# Fitting a nanobody to a mycobacterial oxidoreductase

A tryptophan on a target helix is the landmark of this site, and the starting nanobody rests its CDR2 loop against it. The target is a deazaflavin-dependent oxidoreductase of the nitroreductase family, from an unclassified Mycobacterium. All structures and binding effects here are computed, so experiments might show something different.

Target sequence: MAGSKYWYTALLRHTGRRSGKSYATPLMAMRVRDGFLIALPYGTNVDWLRNVQVAGRASLQLRGQTYEVADPVIVDPATALPQLSATMRNAIRWLGVKNYLKLRRASTAITSAPGFPFDSA

Starting nanobody: QVQLQESGGGLVQPGGSLRLSCAASGLTSSIKAMGWFRQAPGKEREFVAMIKLRGGSTDYADSVKGRFTISRDNGKNTVYLQMDSLKPEDTAVYYCAALRLLPPTDGIGGASISWGQGTQVTVSS

Predicted structure:
Amino acid sequence: MAGSKYWYTALLRHTGRRSGKSYATPLMAMRVRDGFLIALPYGTNVDWLRNVQVAGRASLQLRGQTYEVADPVIVDPATALPQLSATMRNAIRWLGVKNYLKLRRASTAITSAPGFPFDSA
Amino acid sequence: QVQLQESGGGLVQPGGSLRLSCAASGLTSSIKAMGWFRQAPGKEREFVAMIKLRGGSTDYADSVKGRFTISRDNGKNTVYLQMDSLKPEDTAVYYCAALRLLPPTDGIGGASISWGQGTQVTVSS
């Protein structure tokens, strides 16, 4: 059941804002009621995040499911932490992360498919 | 990848003491904090105690303050939970946790948590 499912290894698929190519970035996503939170321990000036912000949407694959996600918003801990379970909030706050990406689920009917291998970047 | 090995659980009478240990191995340079969570039957896993590996600051759940003490080996990735004045309410599986911060250049970036297998603590008369 949901025991140790506080964080998930996920694959974020996004489109290069200049190249138009598809990319996949492995990361840890935290599921919340209306979408996902992703910790940004290295700040907000990273290519995958800018691609997602420009496109306004992305695809997030985890645990055999693919979710269309949208409306990327950078939020602070005061906004992010209350959305987490008490267990996740207590665990994550010790890392001192100042920025989180919030992504909203854009659709509810995503059928999982066998994943392709991660792209090499 | 980080592997966590817990030890020290067991059966103890109320008012007794136990000391849990957790040793981390593998990619330990990514670990920023270690600590303990516990899970009683039918309940969600709850926070018990945490220690930052840099600086050594600690935090505790209110239910264990004054009774439990988290500590670490100097320069090593082993943490301990000294549990004194144990109560039947402390009965649970205790899980070691390692909070990791991975650089984005390794293909897996961001924050993550690694869990141990758990060790049973039973406080019963």

Numbering is sequential along each chain, with no antibody scheme applied. Each step makes a mutation in the parent, meaning the best nanobody so far, and is judged against it.

## 1. Leu99Tyr

True or false: with Leu99Tyr, the nanobody no longer binds as well as the parent? True; it is predicted to bind far less well, and the parent stays.

Leu99, in CDR3, lies against the target's helical Ala91 and Leu95. The tyrosine variant cannot be placed reliably, so its contacts are unknown. A rigid ring with a polar tip may fit this aliphatic patch poorly.

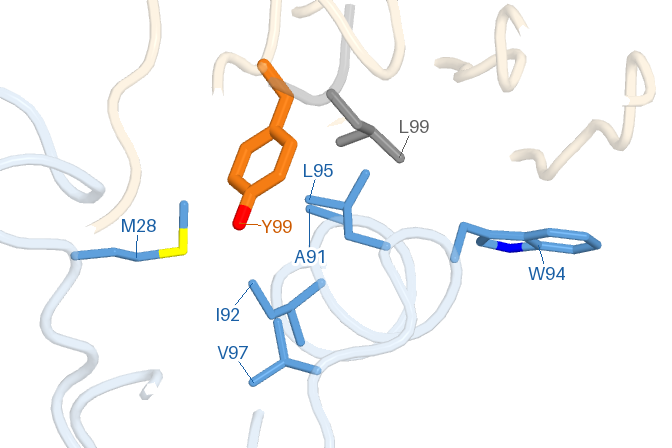
Leu99Tyr, with the old side chain in gray, the new one in orange and target residues, including Ala91, Trp94 and Leu95, in blue. Here and below, any dashes link polar atoms that lie close in one sampled model; the text goes by what most predictions agree on, which may be fewer bonds.

## 2. Lys52Tyr

How does Lys52Tyr affect the bound state? The modelled complex is greatly destabilised, and the mutation is dropped.

Lys52, in CDR2, leans on the target's Trp94, whereas tyrosine leaves the binding arrangement uncertain. Lysine's flexible chain can drape over an indole ring, a fit that tyrosine perhaps cannot copy.

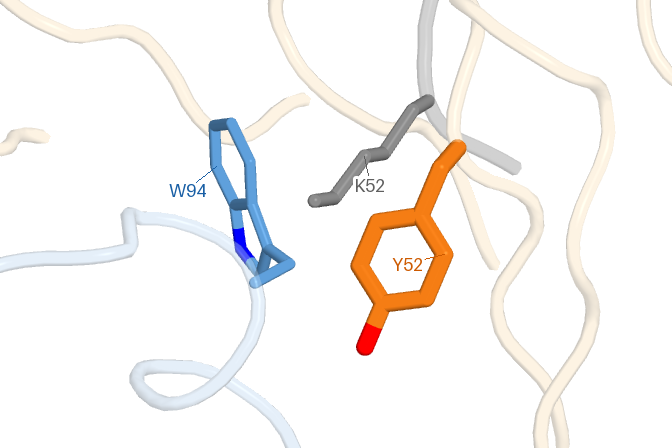
Lys52Tyr beside the target's Trp94.

## 3. Leu99Trp

Is binding impaired by Leu99Trp? Yes, predicted binding is impaired, so leucine stays.

In place of leucine's packing against the target's Ala91 and Leu95, there is no dependable structure to inspect. Crowding is plausible, although tryptophan costs less than the smaller tyrosine, so size cannot be the whole explanation.

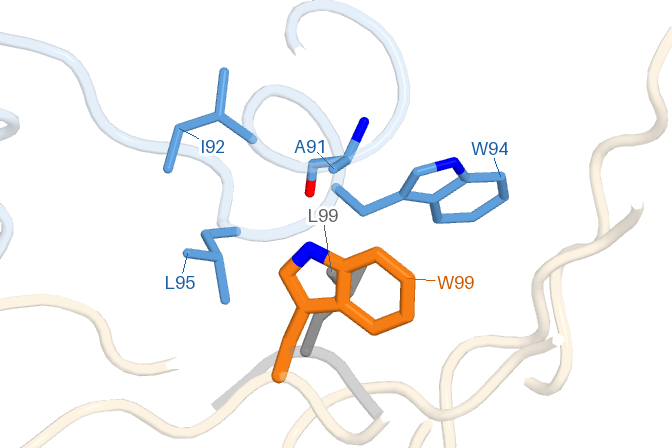
Leu99Trp near the target's Ala91, Ile92, Trp94 and Leu95.

## 4. Ile113Glu

Is the Ile113Glu variant a weaker or stronger partner for the target? Much weaker, the prediction suggests, and it is set aside.

Ile113, in CDR3, sits against the target's Trp7, a strand residue. The glutamate variant has no trustworthy placement. It probably gives up a hydrophobic contact while bringing in a charge that is costly to shield from water.

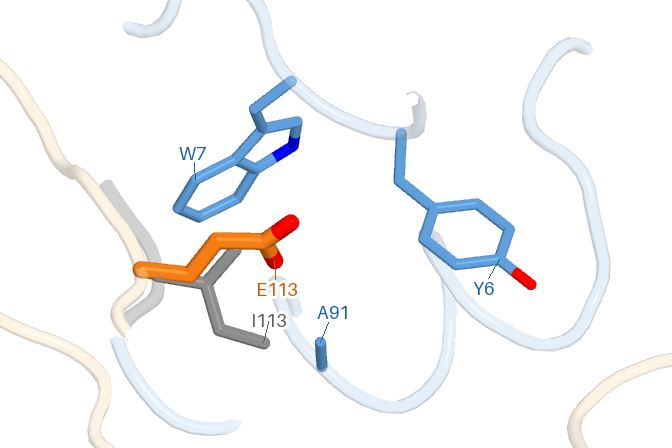
Ile113Glu, overlaid on the parent's pose, with the target's Tyr6, Trp7 and Ala91.

## 5. Leu102Asn

What is the expected effect of Leu102Asn on binding? It is expected to have little effect, and the parent is retained.

Both leucine and asparagine at this CDR3 position make a backbone hydrogen bond with the target's Tyr42. A bond through the main chain can survive a change of side chain, which may explain the tolerance.

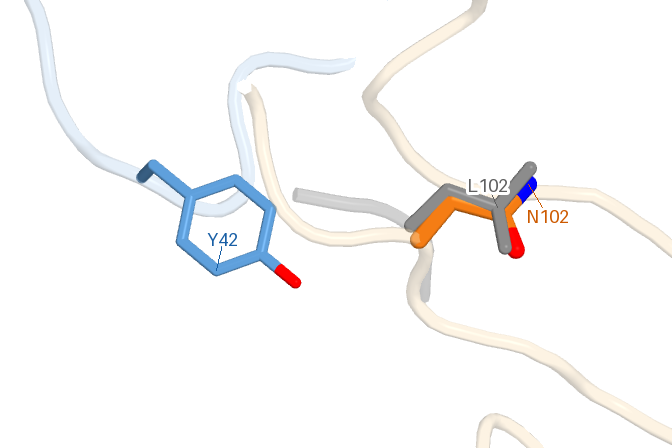
Leu102Asn beside the target's Tyr42.

## 6. Gly109Tyr

Does Gly109Tyr tend to improve or spoil binding? It greatly improves predicted binding, and the variant becomes the parent.

Gly109, in CDR3, has no steady contact with the target. Tyr109 forms backbone-to-backbone hydrogen bonds with the target's Pro26 and Met28, and nestles among its Leu27, Leu40, Pro41, Tyr42, Val46 and Trp48. The nanobody's Leu102 also gains contact with target Met28, and its Ile108 with target Leu27 and Met28. The ring seems to fill a largely hydrophobic hollow, settling the loop against the target's strand.

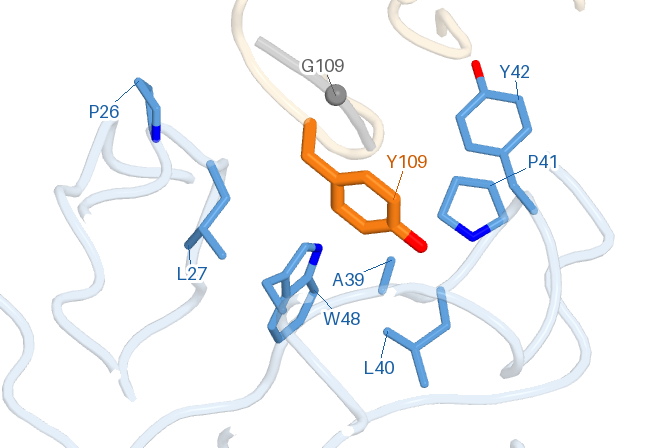
Gly109Tyr among the target's Pro26, Leu27, Leu40, Pro41, Tyr42 and Trp48.

## 7. Ser112Arg

True or false: with Ser112Arg, the nanobody no longer binds as well as the parent? True; computed binding is far weaker, so serine stays.

Ser112, in CDR3, only grazes the target's Trp7 and Met28. Arginine presses against Met28, but the nanobody's Leu102 loses its own contact with that residue. A long, charged side chain may disturb the packing on this nonpolar surface.

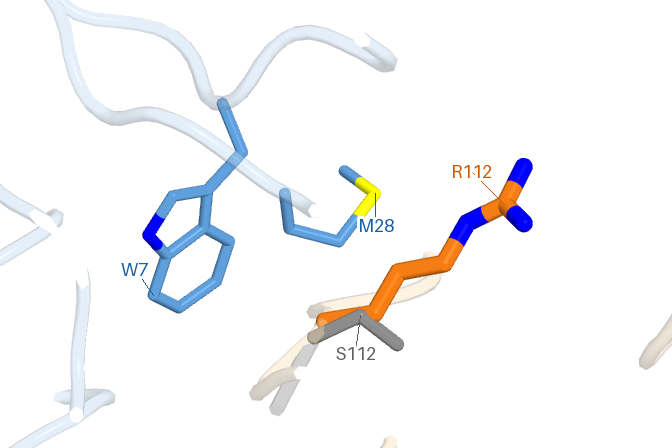
Ser112Arg near the target's Trp7 and Met28.

## 8. Gly110Ser

How would you characterise the impact of Gly110Ser on the bound state? It is predicted to be strongly destabilising, and the parent stands.

Gly110, in CDR3, brushes the target's Ala39 and Pro41, while the serine variant cannot be positioned with confidence. There may be no room for a side chain, or the loop may need backbone angles that favor glycine.

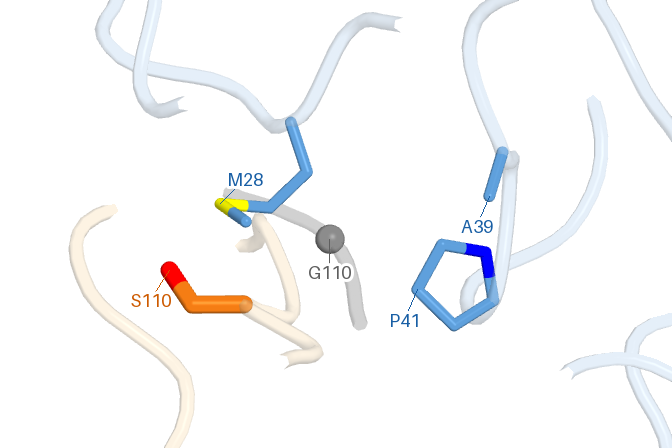
Gly110Ser near the target's Met28, Ala39 and Pro41.

## 9. Leu99Tyr

Is binding impaired by Leu99Tyr now that the parent carries Tyr109? Yes, modelled binding is severely impaired, and the mutation is discarded.

Tyrosine keeps leucine's contacts with the target's Ala91 and Leu95 and also reaches Trp94. However, the nanobody's CDR1 residue Lys32 loses its hold on target Leu95. The ring may win its extra contact at the expense of the surrounding fit.

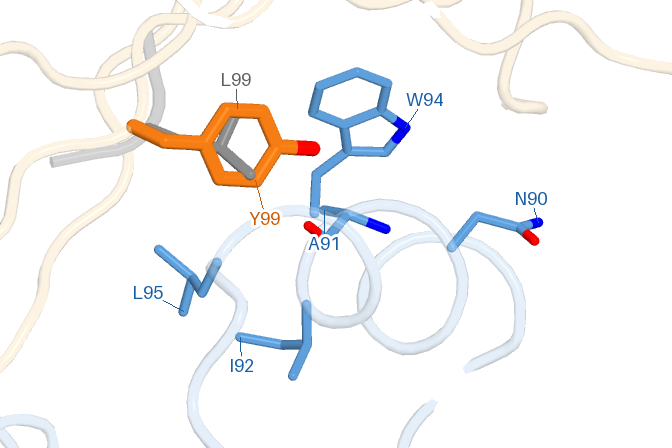
Leu99Tyr with the target's Asn90, Ala91, Ile92, Trp94 and Leu95.

## 10. Asp59Gly

Is the Asp59Gly variant a weaker or stronger partner? Stronger, by prediction, and it becomes the parent.

Asp59, in CDR2, forms a salt bridge with the target's Arg93 and rests on its Trp94. Glycine gives up the bridge and hardly meets Trp94, but the nanobody's framework residue Phe47 now packs against that ring. An exposed salt bridge is often worth little, and removing the carboxylate may let the aromatic surfaces approach each other.

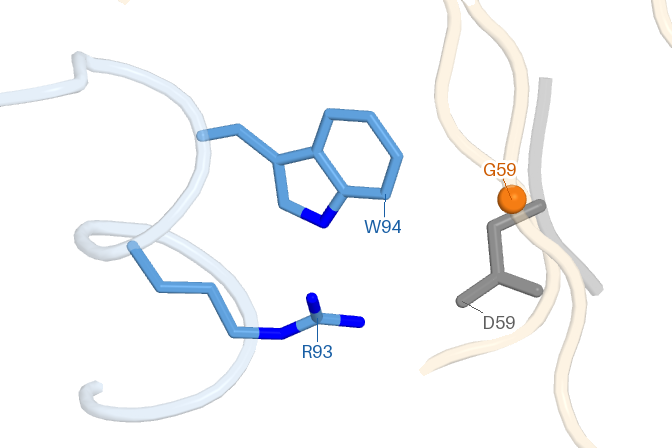
Asp59Gly beside the target's Arg93 and Trp94.

## 11. Ser112Arg

What is the expected effect of Ser112Arg on the parent carrying Gly59? It is expected to diminish binding, and is not kept.

Arginine again replaces serine's light touch on the target's Trp7 and Met28 with firmer packing on Met28. The nanobody's framework Arg45 also gains contact with target Ala2. These gains do not explain the decline, though a charge beside nonpolar residues remains a possible cause.

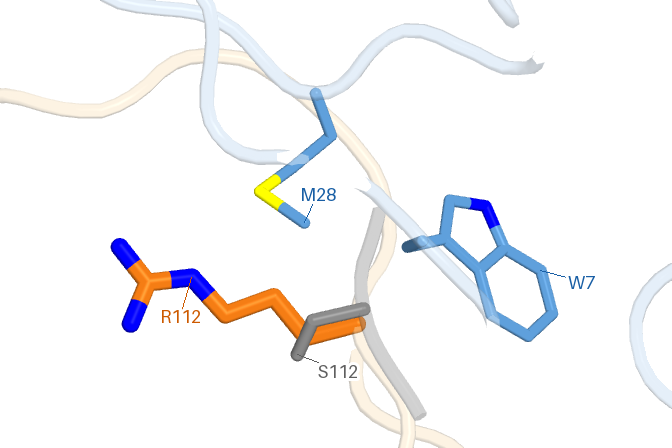
Ser112Arg with the target's Trp7 and Met28.

## 12. Leu99Pro

Does Leu99Pro tend to improve or spoil binding? It improves computed binding and is carried forward.

Proline keeps leucine's contact with the target's Leu95 but leaves Ala91. Nearby packing shifts: the nanobody's Ala111 reaches target Leu95 as its Leu101 withdraws from that residue, and its Ile113 reaches target Ala91. Compact and conformationally restricted, proline may shape CDR3 so that other side chains close in on the helix.

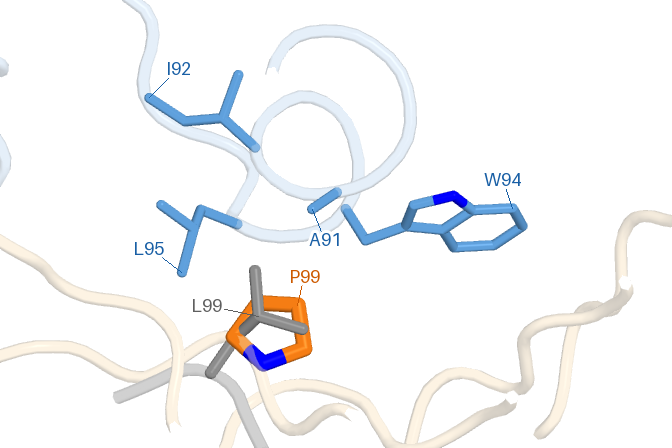
Leu99Pro near the target's Ala91, Ile92, Trp94 and Leu95.

## 13. Leu101Phe

True or false: with Leu101Phe, the nanobody no longer binds as well as the parent? False; it is predicted to bind about as well, and the parent stays.

Leu101, in CDR3, rests on the target's Pro41. Phenylalanine keeps that contact and extends to the target's Tyr42, Leu95 and Val97. The contacts alone do not explain why this broader footprint brings no clear benefit.

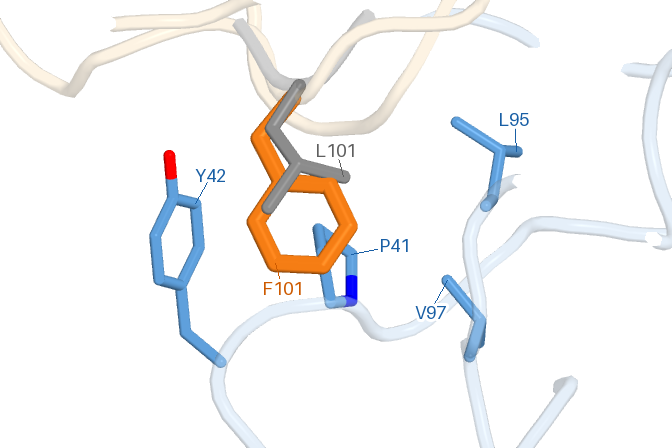
Leu101Phe among the target's Pro41, Tyr42, Leu95 and Val97.

## 14. Leu101Lys

How does Leu101Lys affect the bound state? Its modelled stability is essentially unaltered, so leucine is retained.

Lysine, like leucine, lies against the target's Pro41, although the nanobody's Ala111 loses contact with target Leu95. Leucine, phenylalanine and lysine all offer hydrocarbon surface to the proline, which may be all this position needs.

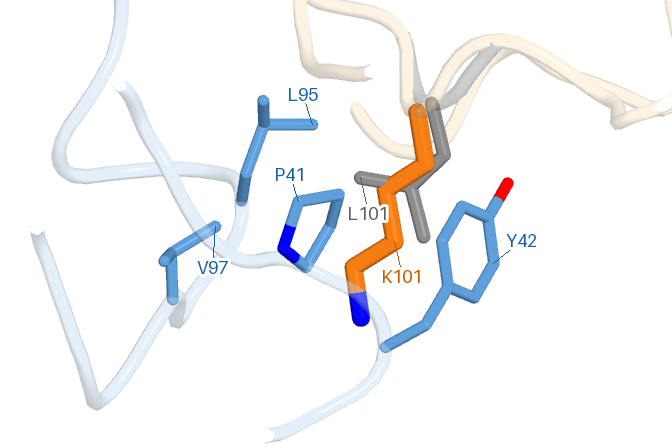
Leu101Lys among the target's Pro41, Tyr42, Leu95 and Val97.

## 15. Pro99Met

Is binding impaired by Pro99Met? Yes, it is predicted to be impaired, and proline stays.

Methionine adds the target's Trp7 and Ala91 to proline's contact with Leu95. The nanobody's Leu101 and Ser112 also gain packing on target Leu95 and Met28, respectively. Yet the contacts that arrived with proline disappear: nanobody Ala111 leaves target Leu95, and nanobody Ile113 leaves target Ala91. The loop arrangement that proline supports seems to matter more than the reach of a longer side chain.

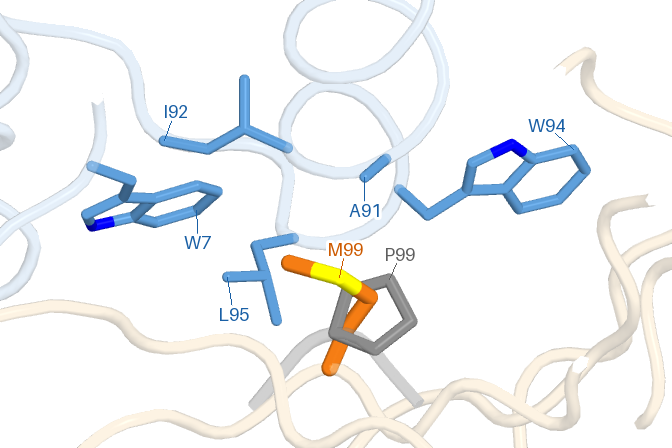
Pro99Met with the target's Trp7, Ala91, Ile92, Trp94 and Leu95.

## 16. Ser57Gly

Is the Ser57Gly variant a weaker or stronger partner? Apparently neither; predicted binding is about the same, and the parent is kept.

Serine and glycine alike only skim the target's Trp94, so this CDR2 side chain probably contributes little.

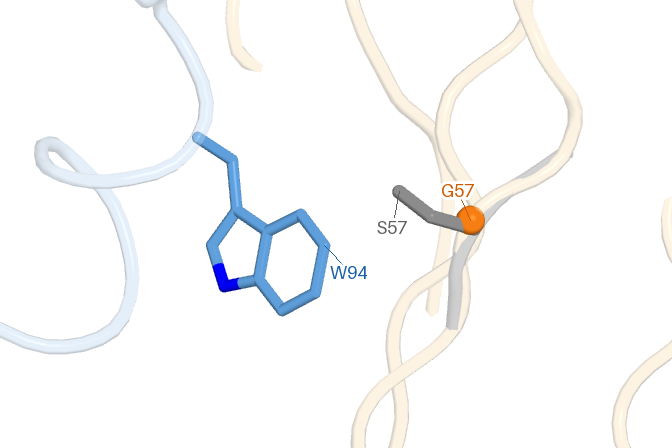
Ser57Gly beside the target's Trp94.

## What this target wants

The best design is Gly109Tyr + Asp59Gly + Leu99Pro. It is predicted to bind far better than the starting nanobody, and its interface is modelled with confidence.

Final nanobody: QVQLQESGGGLVQPGGSLRLSCAASGLTSSIKAMGWFRQAPGKEREFVAMIKLRGGSTGYADSVKGRFTISRDNGKNTVYLQMDSLKPEDTAVYYCAAPRLLPPTDGIYGASISWGQGTQVTVSS

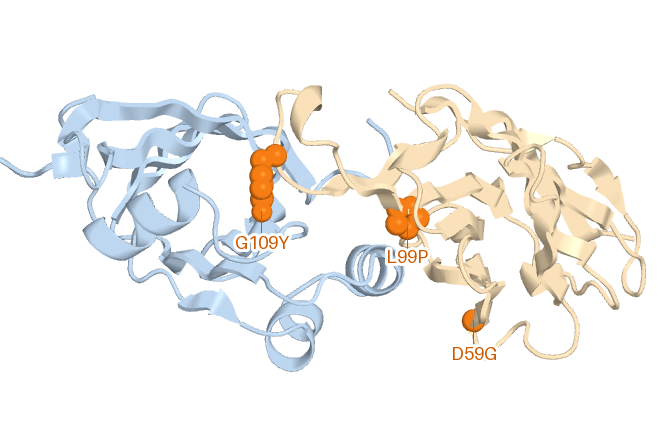
The whole final complex, with the target in pale blue, the nanobody in pale orange and the side chains changed by Gly109Tyr + Asp59Gly + Leu99Pro as orange spheres.

Above all, the predictions favor a tyrosine at nanobody position 109, packed among the target's Leu27, Pro41, Tyr42 and Trp48 while its backbone bonds to the strand. Elsewhere in CDR3, they favor glycine at 110, a small residue such as serine at 112, hydrophobic isoleucine at 113 against target Trp7, and proline at 99 against target Leu95.

Along the target's helix, the nanobody's Met50 and Lys52 cover Trp94, supported by its Lys32, Phe37, Arg45 and Phe47 on nearby residues. Glycine is preferred to aspartate at nanobody position 59, although the contact between nanobody Phe47 and target Trp94 does not persist in the final model, leaving the reason uncertain. Nanobody positions 57, 101 and 102 tolerate the replacements tried.

The predictions argue against giving the nanobody tyrosine, tryptophan or methionine at 99, tyrosine at 52, serine at 110, arginine at 112 or glutamate at 113. They favor a large ring where the target appears to have room for it, and compact, uncharged residues where CDR3 already fits closely.